Researcher: The target is a PIN domain-containing protein from Katanobacteria: MENESLLFDTSYIVSFCIVNDTNHVKAKELAEYLQTFSRKYTSNMVYAETATVLSQRLGKKEANILLDIFCQSGVVELFVDQPFHEMCKVEYSTWKNKNVSFIDMTSAILSRQEKIASIVSFDRHFIELGKKYGFKVIGI

The starting binder is a nanobody: EVKLVESGGGLVQPGGSLRLSCAASGSTSIFLFMGWYRQTPGKQRDLVADISSAGYTYYGDSVKGRFTISRDNTKNTVYLQMNSLKPEDTAVYYCYGNLGFFTAYWGQGTQVTVSS

A model of the two together, with the target as the first chain:
């Protein structure tokens, strides 16, 4: 089945959590479809970015509640360890599109390494990454 | 077994008001979000209003200023106060709630008809 694996980008998680976010409605509509996927991932890099954004937008108490529930929703946190991080630095340094963040790069390379079929994001920069690293983008 | 039950639908004249209620049973946890979708025949469901457990609210553009969502977390109940109703508001209104990011529950729907 093509619905086997996902990696969540920060933009999806933030849009789901923040009711006035431009993509909130779209994030909510996608959730039922995303529930059908058997393997759901995020990364320690995405977690750190999401925690920062949610704390700034909603306050720390609400951000902690939402992050705990996200992590309990059957999502496995993949770890960018030191050797993986060094590999990402090399590939990031050669990637010419300035609008692709380092965290976006880590997600793309994780998807190749873990054979993750899709990344869930509202950021169009993932389309280009998907062509290089072999994943589809859900949300665009 | 988690169950959502809507009430308060019916027939109303244009310019009138209705109050929808949706009570959740079978859960000891508070829903992250509760809210209302509506659907007219042959069309996709539209998100009407959404409310977080902390009380942050969202309204669709077509209902802003006319509809008010609220919730009572002690009763696991969400309400939709619908004022200044228009024929375009005629639809089946579905209650929904999220216990987790990907765990959504739906009511059976309640008909709202706005007609002369």
């Amino acid at each position: 089945m093509e619905n086997e694996s996902l990696l969540f980008d920060t933009s999806y998680i933030v849009s789901f959590c923040i009711v006035n976010d431009t993509n909130h409605v779209k994030a909510k509509e996608l959730a039922e479809y995303l529930q059908t996927f058997s393997r759901k991932y995020t990364s320690n890099m995405v977690y750190a970015e999401t925690a920062t954004v949610l704390s700034q937008r909603l306050g720390k108490k609400e951000a902690n509640i939402l992050l705990d529930i996200f992590c309990q929703s059957g999502v496995v946190e993949l770890f960018v360890d030191q050797p993986f991080h060094e590999m990402c630095k090399v590939e990031y340094s050669t990637w010419k599109n300035k609008n692709v963040s380092f965290i976006d790069m880590t997600s793309a390379i994780l998807s190749r390494q873990e054979k993750i079929a899709s990344i869930v994001s509202f950021d169009r920069h993932f389309i280009e990454l998907g062509k290089k690293y072999g994943f589809k983008v859900i949300g665009i | 077994e988690v169950k959502l039950v809507e009430s308060g639908g019916g027939l109303v004249q244009p310019g009138g008001s209705l109050r929808l209620s949706c009570a959740a049973s079978g859960s000891t946890s508070i829903f992250l979000f509760m809210g209302w979708y509506r659907q007219t025949p042959g069309k996709q469901r539209d998100l009407v209003a959404d409310i977080s457990s902390a009380g942050y609210t969202y309204y669709g553009d077509s209902v802003k200023g006319r509809f008010t969502i609220s919730r009572d977390n002690t009763k696991n109940t969400v309400y939709l106060q619908m004022n200044s109703l228009k024929p375009e508001d005629t639809a089946v209104y579905y209650c929904y709630g999220n216990l987790g990011f990907f765990t959504a529950y739906w009511g059976q729907g309640t008909q709202v008809t706005v007609s002369s």

Where do they meet?

Modeller: On a mostly helical surface. The binder's CDR1 and CDR3 cover hydrophobic target residues, including Phe16 and Ile69, while its Asp50, Tyr96 and Asn98 surround target Lys28. Numbering is sequential along each chain, without an antibody scheme. Every structure and outcome here is computed, and none is measured.

Researcher: The first mutant has p.Phe33Val in CDR1 and p.Phe101Val in CDR3. Phe33 touches target Phe16, Cys17, Val19 and His24; Phe101 touches target Ile13, Phe16, Cys17, Ile69 and Phe70. Is it worth pursuing?

Modeller: No, predicted binding is far worse, with no reliable placement on the target. Valines probably cannot fill the space the rings leave, though neither edit is isolated.

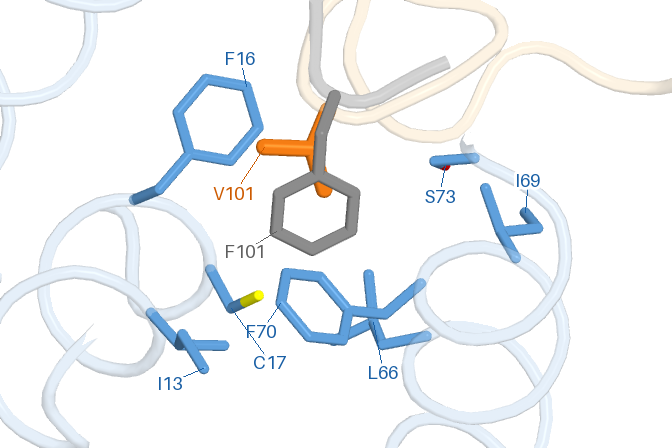
The p.Phe101Val edit, old side chain gray and new orange, with target residues including Ile13, Phe16 and Phe70 in blue. Throughout, dashed lines are the polar contacts of just the one model drawn; some don't hold up in repeat predictions, and the text doesn't count them.

Researcher: Evaluate p.Tyr56Trp in CDR2 with p.Leu99Ile in CDR3: better, worse or equivalent? Tyr56 rests on target Leu58, and Leu99 grazes target Ile69.

Modeller: Equivalent, as modelled. Trp56 also reaches target Val19, apparently to little benefit, and Ile99 stays peripheral. Neither edit is kept.

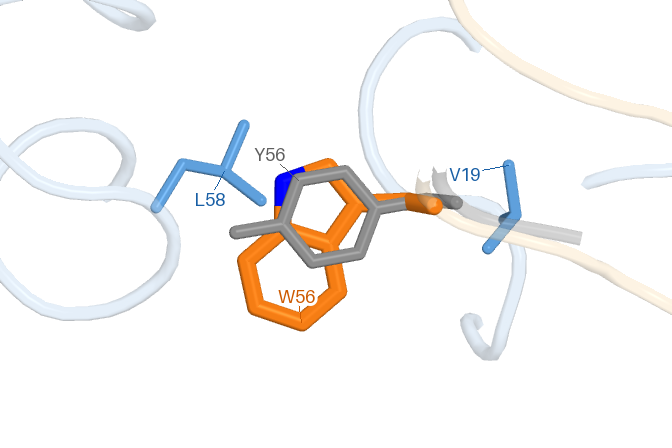
The p.Tyr56Trp edit beside target Val19 and Leu58.

Researcher: Phe33 lies against target Phe16 and its neighbours, and CDR3's Asn98 hydrogen-bonds to target Lys28. Does the nanobody bind better with p.Phe33Tyr and p.Asn98Asp?

Modeller: No, the prediction is worse. Tyr33 hydrogen-bonds to the backbone of target Cys17 but loses target His24, and Asp98 forms a salt bridge with Lys28. These bonds may not repay the cost of stripping water from the new polar groups.

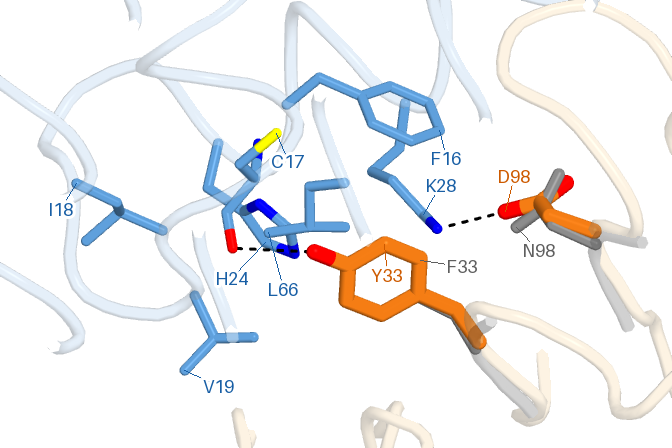
The p.Phe33Tyr and p.Asn98Asp edits near target Cys17, His24 and Lys28.

Researcher: CDR2's Ala54 touches target Glu62, and CDR3's Gly100 skims target Ile69 and Ser73. What do p.Ala54His and p.Gly100Asn do to affinity?

Modeller: They lower predicted affinity. His54 hydrogen-bonds to Glu62 and touches target Ile65, Asn100 meets Ser73, and binder Thr103 gains a hydrogen bond to target Gln35. These gains don't explain the decline.

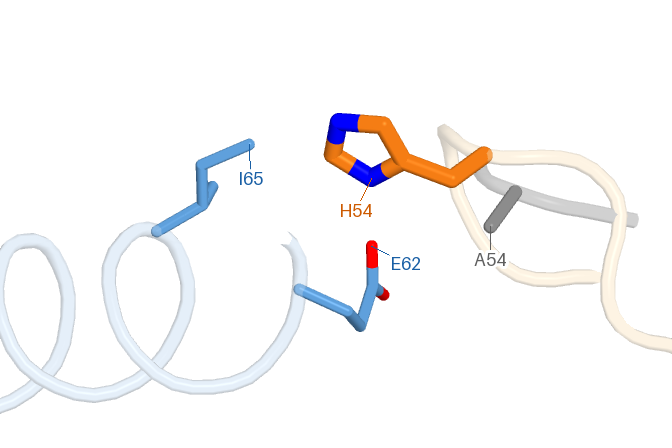
The p.Ala54His edit beside target Glu62 and Ile65.

Researcher: CDR1's Leu32 touches target Ile69. CDR3's Phe102 sits among target Phe8, Leu34, Gln35, Lys40, Ser73 and Val75, its backbone hydrogen-bonded to Gln35. Is p.Leu32Trp with p.Phe102Trp worth pursuing?

Modeller: No, it is expected to bind worse. Trp32 adds target Phe16 and Leu66, while Trp102 trades target Ser73 and Val75 for Tyr12 and Ala31. Binder Phe33 loses Phe16, and framework Trp106 loses its hydrogen bond to target Glu32, suggesting that the extra bulk displaces other contacts.

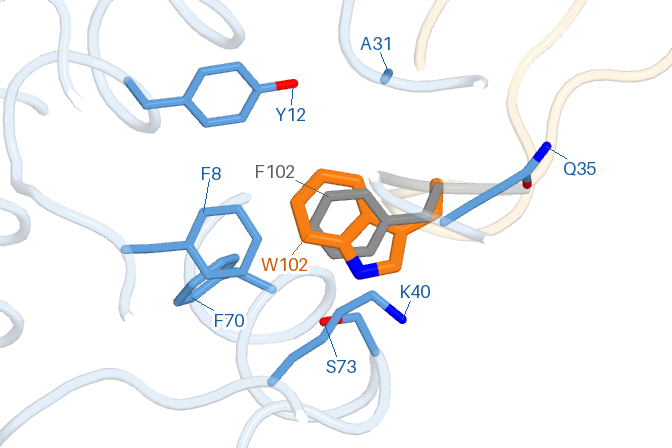
The p.Phe102Trp edit among target Phe8, Tyr12, Ala31 and Gln35.

Researcher: Evaluate p.Phe102Trp paired instead with p.Phe33Gly, replacing the rings that touch target Phe8 and Phe16, respectively.

Modeller: A far worse predicted binder, with no dependable pose. Glycine may leave a cavity and loosen CDR1, but the tryptophan could contribute too.

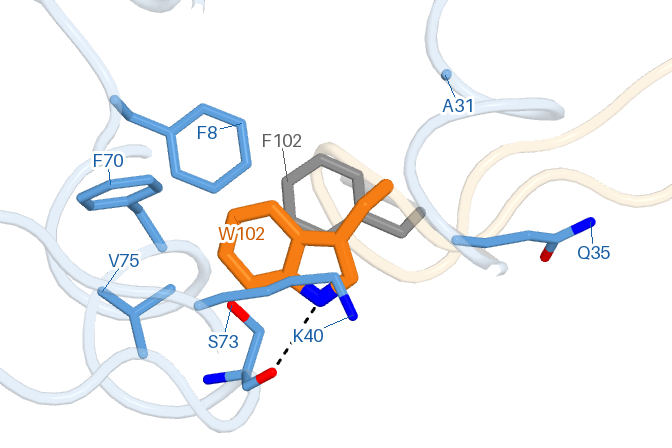
The p.Phe102Trp edit near target Phe8, Lys40 and Val75.

Researcher: CDR1's Ser29 has no stable target contact. Does p.Ser29Phe improve binding?

Modeller: No, predicted binding is about the same, probably because Phe29 doesn't engage the target either. The starting sequence remains the working design.

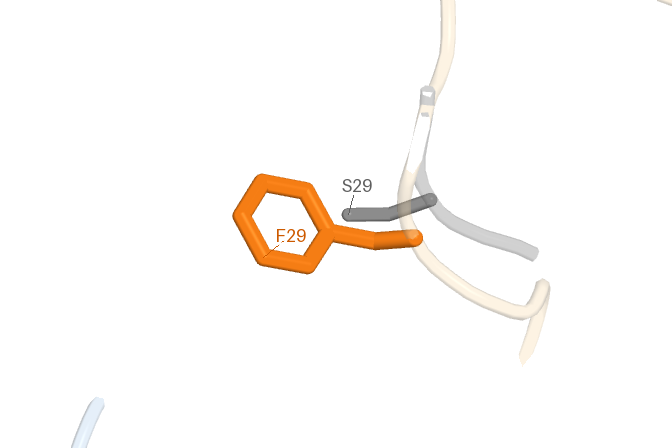
The p.Ser29Phe edit, with no target residue close enough to draw.

Researcher: CDR2's Tyr58 covers target Val19 and Val25, and Phe101 occupies the patch around target Ile13 and Phe70. What do p.Tyr58Ser and p.Phe101Glu do to affinity?

Modeller: Predicted affinity falls sharply, and no convincing complex emerges. Removing both rings while putting a charge against hydrophobic residues is the likely reason.

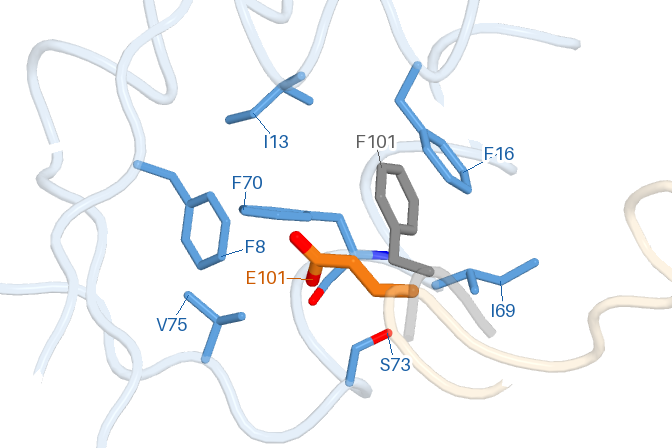
The p.Phe101Glu edit, overlaid on the earlier design's pose, near target Ile13, Phe16 and Phe70.

Researcher: CDR2's Asp50 hydrogen-bonds to target His24 and forms a salt bridge with target Lys28. Is p.Asp50Asn worth pursuing alongside p.Phe101Leu, in that same hydrophobic patch?

Modeller: No, computed binding is far worse and the pose is uncertain. Asparagine gives up the charge and leucine the flat aromatic surface; either loss could be responsible.

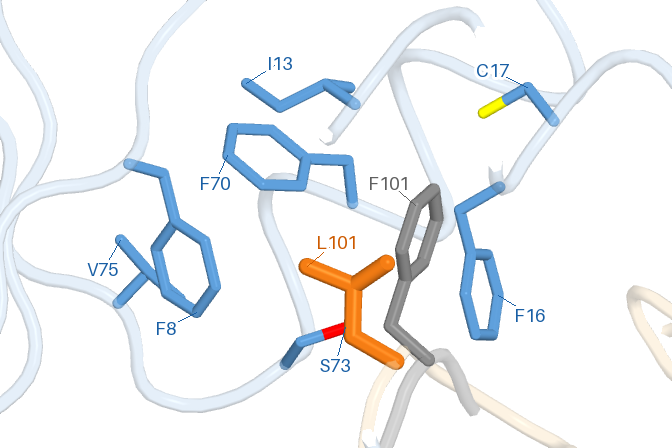
The p.Phe101Leu edit near target Ile13, Phe16, Cys17 and Phe70.

Researcher: Evaluate p.Tyr58Gln with p.Asn98Thr. Tyr58 touches target Val19 and Val25, and Asn98 bonds to target Lys28.

Modeller: A worse binder, by prediction. Gln58 touches Val19 and hydrogen-bonds to its backbone but leaves Val25; Thr98 exchanges the Lys28 bond for contact with target Phe16. New packing elsewhere apparently cannot compensate.

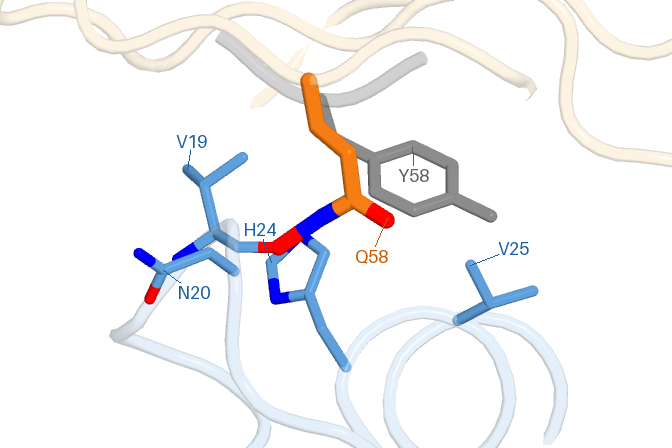
The p.Tyr58Gln edit near target Val19, His24 and Val25.

Researcher: Neither CDR1's Thr28 nor CDR3's Ala104 consistently touches the target. Does the nanobody bind better with p.Thr28Asp and p.Ala104Val?

Modeller: Yes, predicted binding is better, and this becomes the working design. Val104 meets target Ala31 and Glu32, while binder Asp28 makes no lasting contact. Binder Phe33 gains target Lys28, and Tyr56 takes over target Val19 from Tyr58. Valine plausibly fills a gap, although its effect isn't isolated.

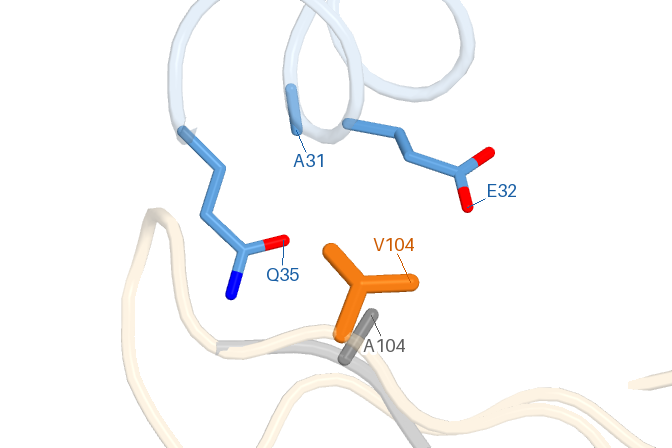
The p.Ala104Val edit beside target Ala31, Glu32 and Gln35.

Researcher: Leu32 touches target Ile69, and Asp50 pairs with target His24 and Lys28. What do p.Leu32Val and p.Asp50Gln do to affinity?

Modeller: They lower it greatly in the prediction. Val32 retains Ile69, and Gln50 hydrogen-bonds to both partners, but the salt bridge disappears, as does binder Phe102's backbone bond to target Gln35. Together with the Asn50 mutant, this suggests that the charge matters.

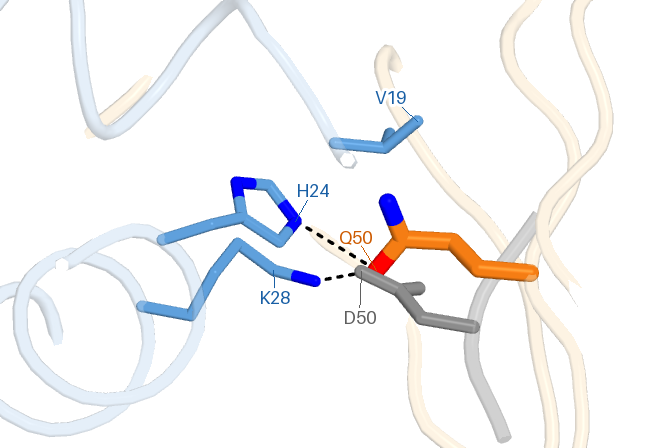
The p.Asp50Gln edit near target Val19, His24 and Lys28.

Researcher: Gly100 now brushes target Phe16, Ile69 and Ser73. Is p.Gly100Asn alone worth pursuing?

Modeller: Yes, it is predicted to bind better and joins the working design. Asn100 settles against Ser73 and binder Leu32 gains Phe16, though Phe102 loses its backbone bond to target Gln35. A small polar side chain seems to suit this edge. That casts suspicion on His54 in the earlier pairing, although the background has changed.

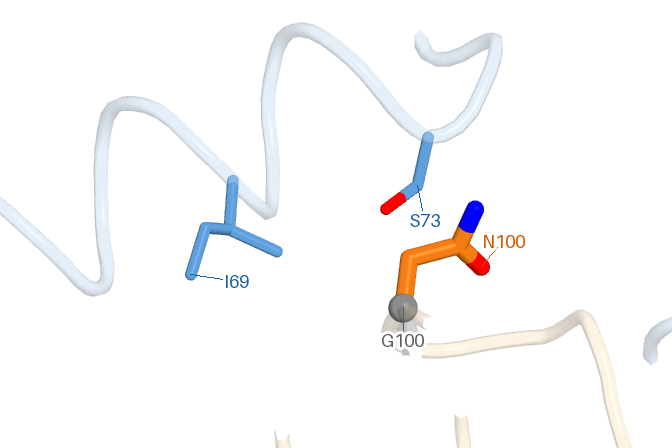
The p.Gly100Asn edit beside target Ile69 and Ser73.

Researcher: Evaluate p.Ile30Ser with p.Val104Ala. CDR1's Ile30 has no persistent contact, while Val104 touches target Ala31 and Glu32.

Modeller: A worse binder, as modelled. Ser30 remains unengaged, and Ala104 only grazes Glu32. This supports a packing role for valine, though Ile30 might also help shape its loop.

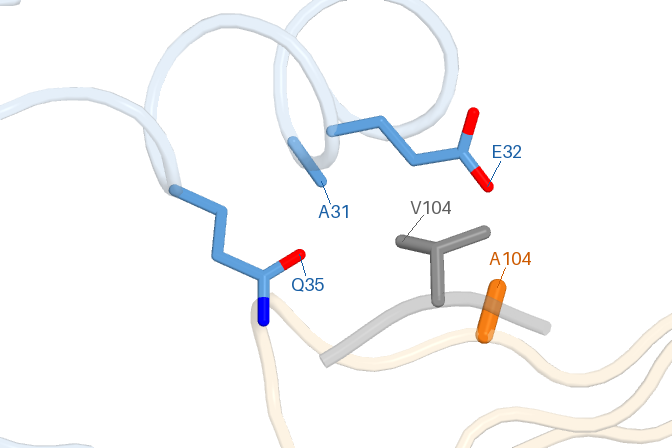
The p.Val104Ala edit beside target Ala31, Glu32 and Gln35.

Researcher: Phe33 now touches target Phe16, Val19, His24 and Lys28, and Tyr56 touches target Val19 and Leu58. Is binding better with p.Phe33Ile and p.Tyr56Phe?

Modeller: No, it is predicted to be about the same, so neither is kept. Ile33 retains Phe16 and Val19, and Phe56 retains Leu58. Binder Leu32, Ala54 and Tyr58 gain contacts while Phe101 and Phe102 lose some, perhaps balancing out. Position 33 apparently can manage without a ring.

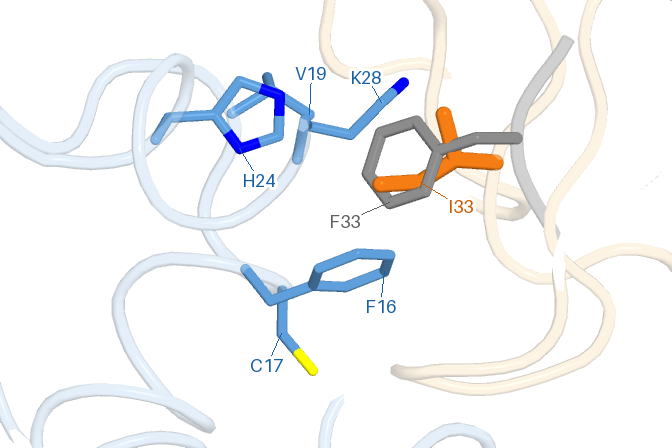
The p.Phe33Ile edit near target Phe16, Val19, His24 and Lys28.

Researcher: Ser29 still lacks a stable contact, and CDR2's Thr57 just reaches target Val19. What do p.Ser29Phe and p.Thr57Ile do to affinity?

Modeller: They raise predicted affinity, and both enter the working design. Their own contacts are unchanged, but binder Phe101 gains target Leu66 and a backbone hydrogen bond to target Tyr12, while Phe102 loses target Phe70. The effect may be indirect. Phe29's earlier neutrality points tentatively to Ile57 or the combination.

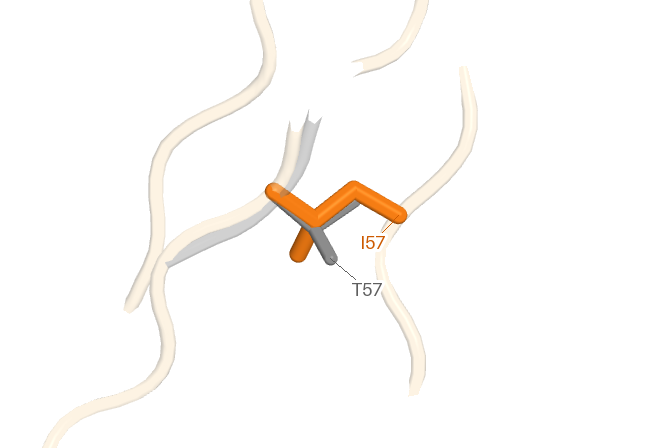
The p.Thr57Ile edit, with no target residue close enough to draw.

Researcher: Asn98 touches target Phe16 and hydrogen-bonds to target Lys28. Is p.Asn98Glu worth pursuing?

Modeller: No, expected binding is worse. Glu98 keeps Phe16 and forms a salt bridge with Lys28, but binder Tyr96 loses its packing against that lysine. With Asp50 already there, another carboxylate may be costly to bury, which also fits the Asp98 mutant.

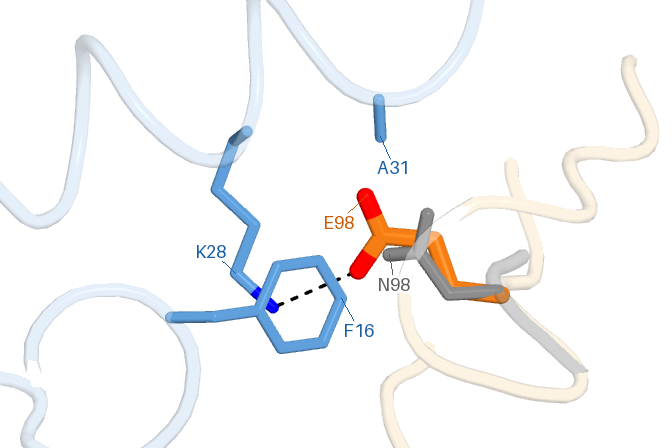
The p.Asn98Glu edit near target Phe16, Lys28 and Ala31.

Researcher: Asn100 rests against target Ser73. Evaluate p.Asn100Met: better, worse or equivalent?

Modeller: Far worse in predicted binding. Met100 moves onto target Leu66, Ile69 and Phe70. CDR1 gains contacts on that side, but its Leu32 loses target Phe16, and Phe33 loses target His24 and Lys28. The long hydrophobic side chain probably pulls the interface out of register.

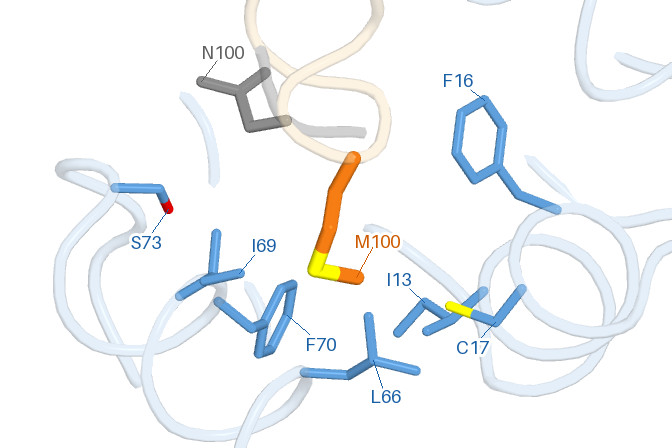
The p.Asn100Met edit near target Leu66, Ile69, Phe70 and Ser73.

Researcher: Which design is best overall?

Modeller: The one carrying p.Thr28Asp, p.Ser29Phe, p.Thr57Ile, p.Gly100Asn and p.Ala104Val. It is predicted to bind far better than the start, with a confidently modelled interface: EVKLVESGGGLVQPGGSLRLSCAASGSDFIFLFMGWYRQTPGKQRDLVADISSAGYIYYGDSVKGRFTISRDNTKNTVYLQMNSLKPEDTAVYYCYGNLNFFTVYWGQGTQVTVSS

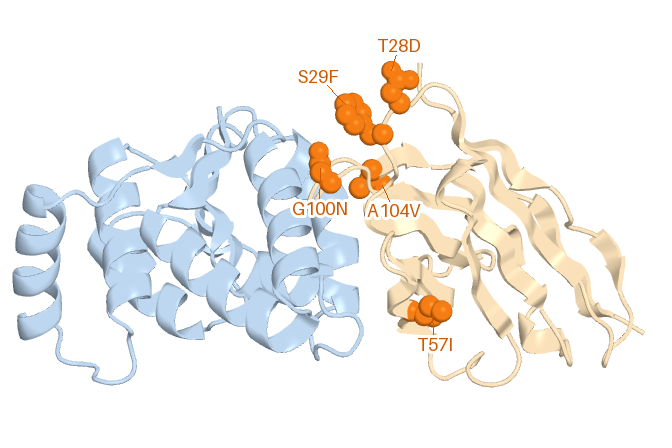
The final complex, target pale blue and binder pale orange, with side chains that differ from the start as orange spheres.

Researcher: What does this target want from a binder?

Modeller: The predictions favor a hydrophobic core, with binder Phe101 against target Ile13, Phe16 and Phe70, and binder Phe102 against target Phe8, Leu34 and Val75. Binder position 33 suits a substantial nonpolar side chain, with Tyr58 nearby covering target Val25. Around target Lys28, they favor a charged Asp50 supported by neutral hydrogen bonds from Tyr96 and Asn98. At the edges, modest side chains fit: Asn100 against target Ser73, and Val104 against target Ala31 and Glu32.

They disfavor glutamate at binder position 98 and methionine at 100. On the less certain evidence of paired edits, they also disfavor shrinking or charging Phe101, neutralizing Asp50, small residues at 33, polar replacements for Tyr58, and tryptophans at 32 and 102. Extra contacts alone do not ensure better predicted binding, especially when they displace existing packing.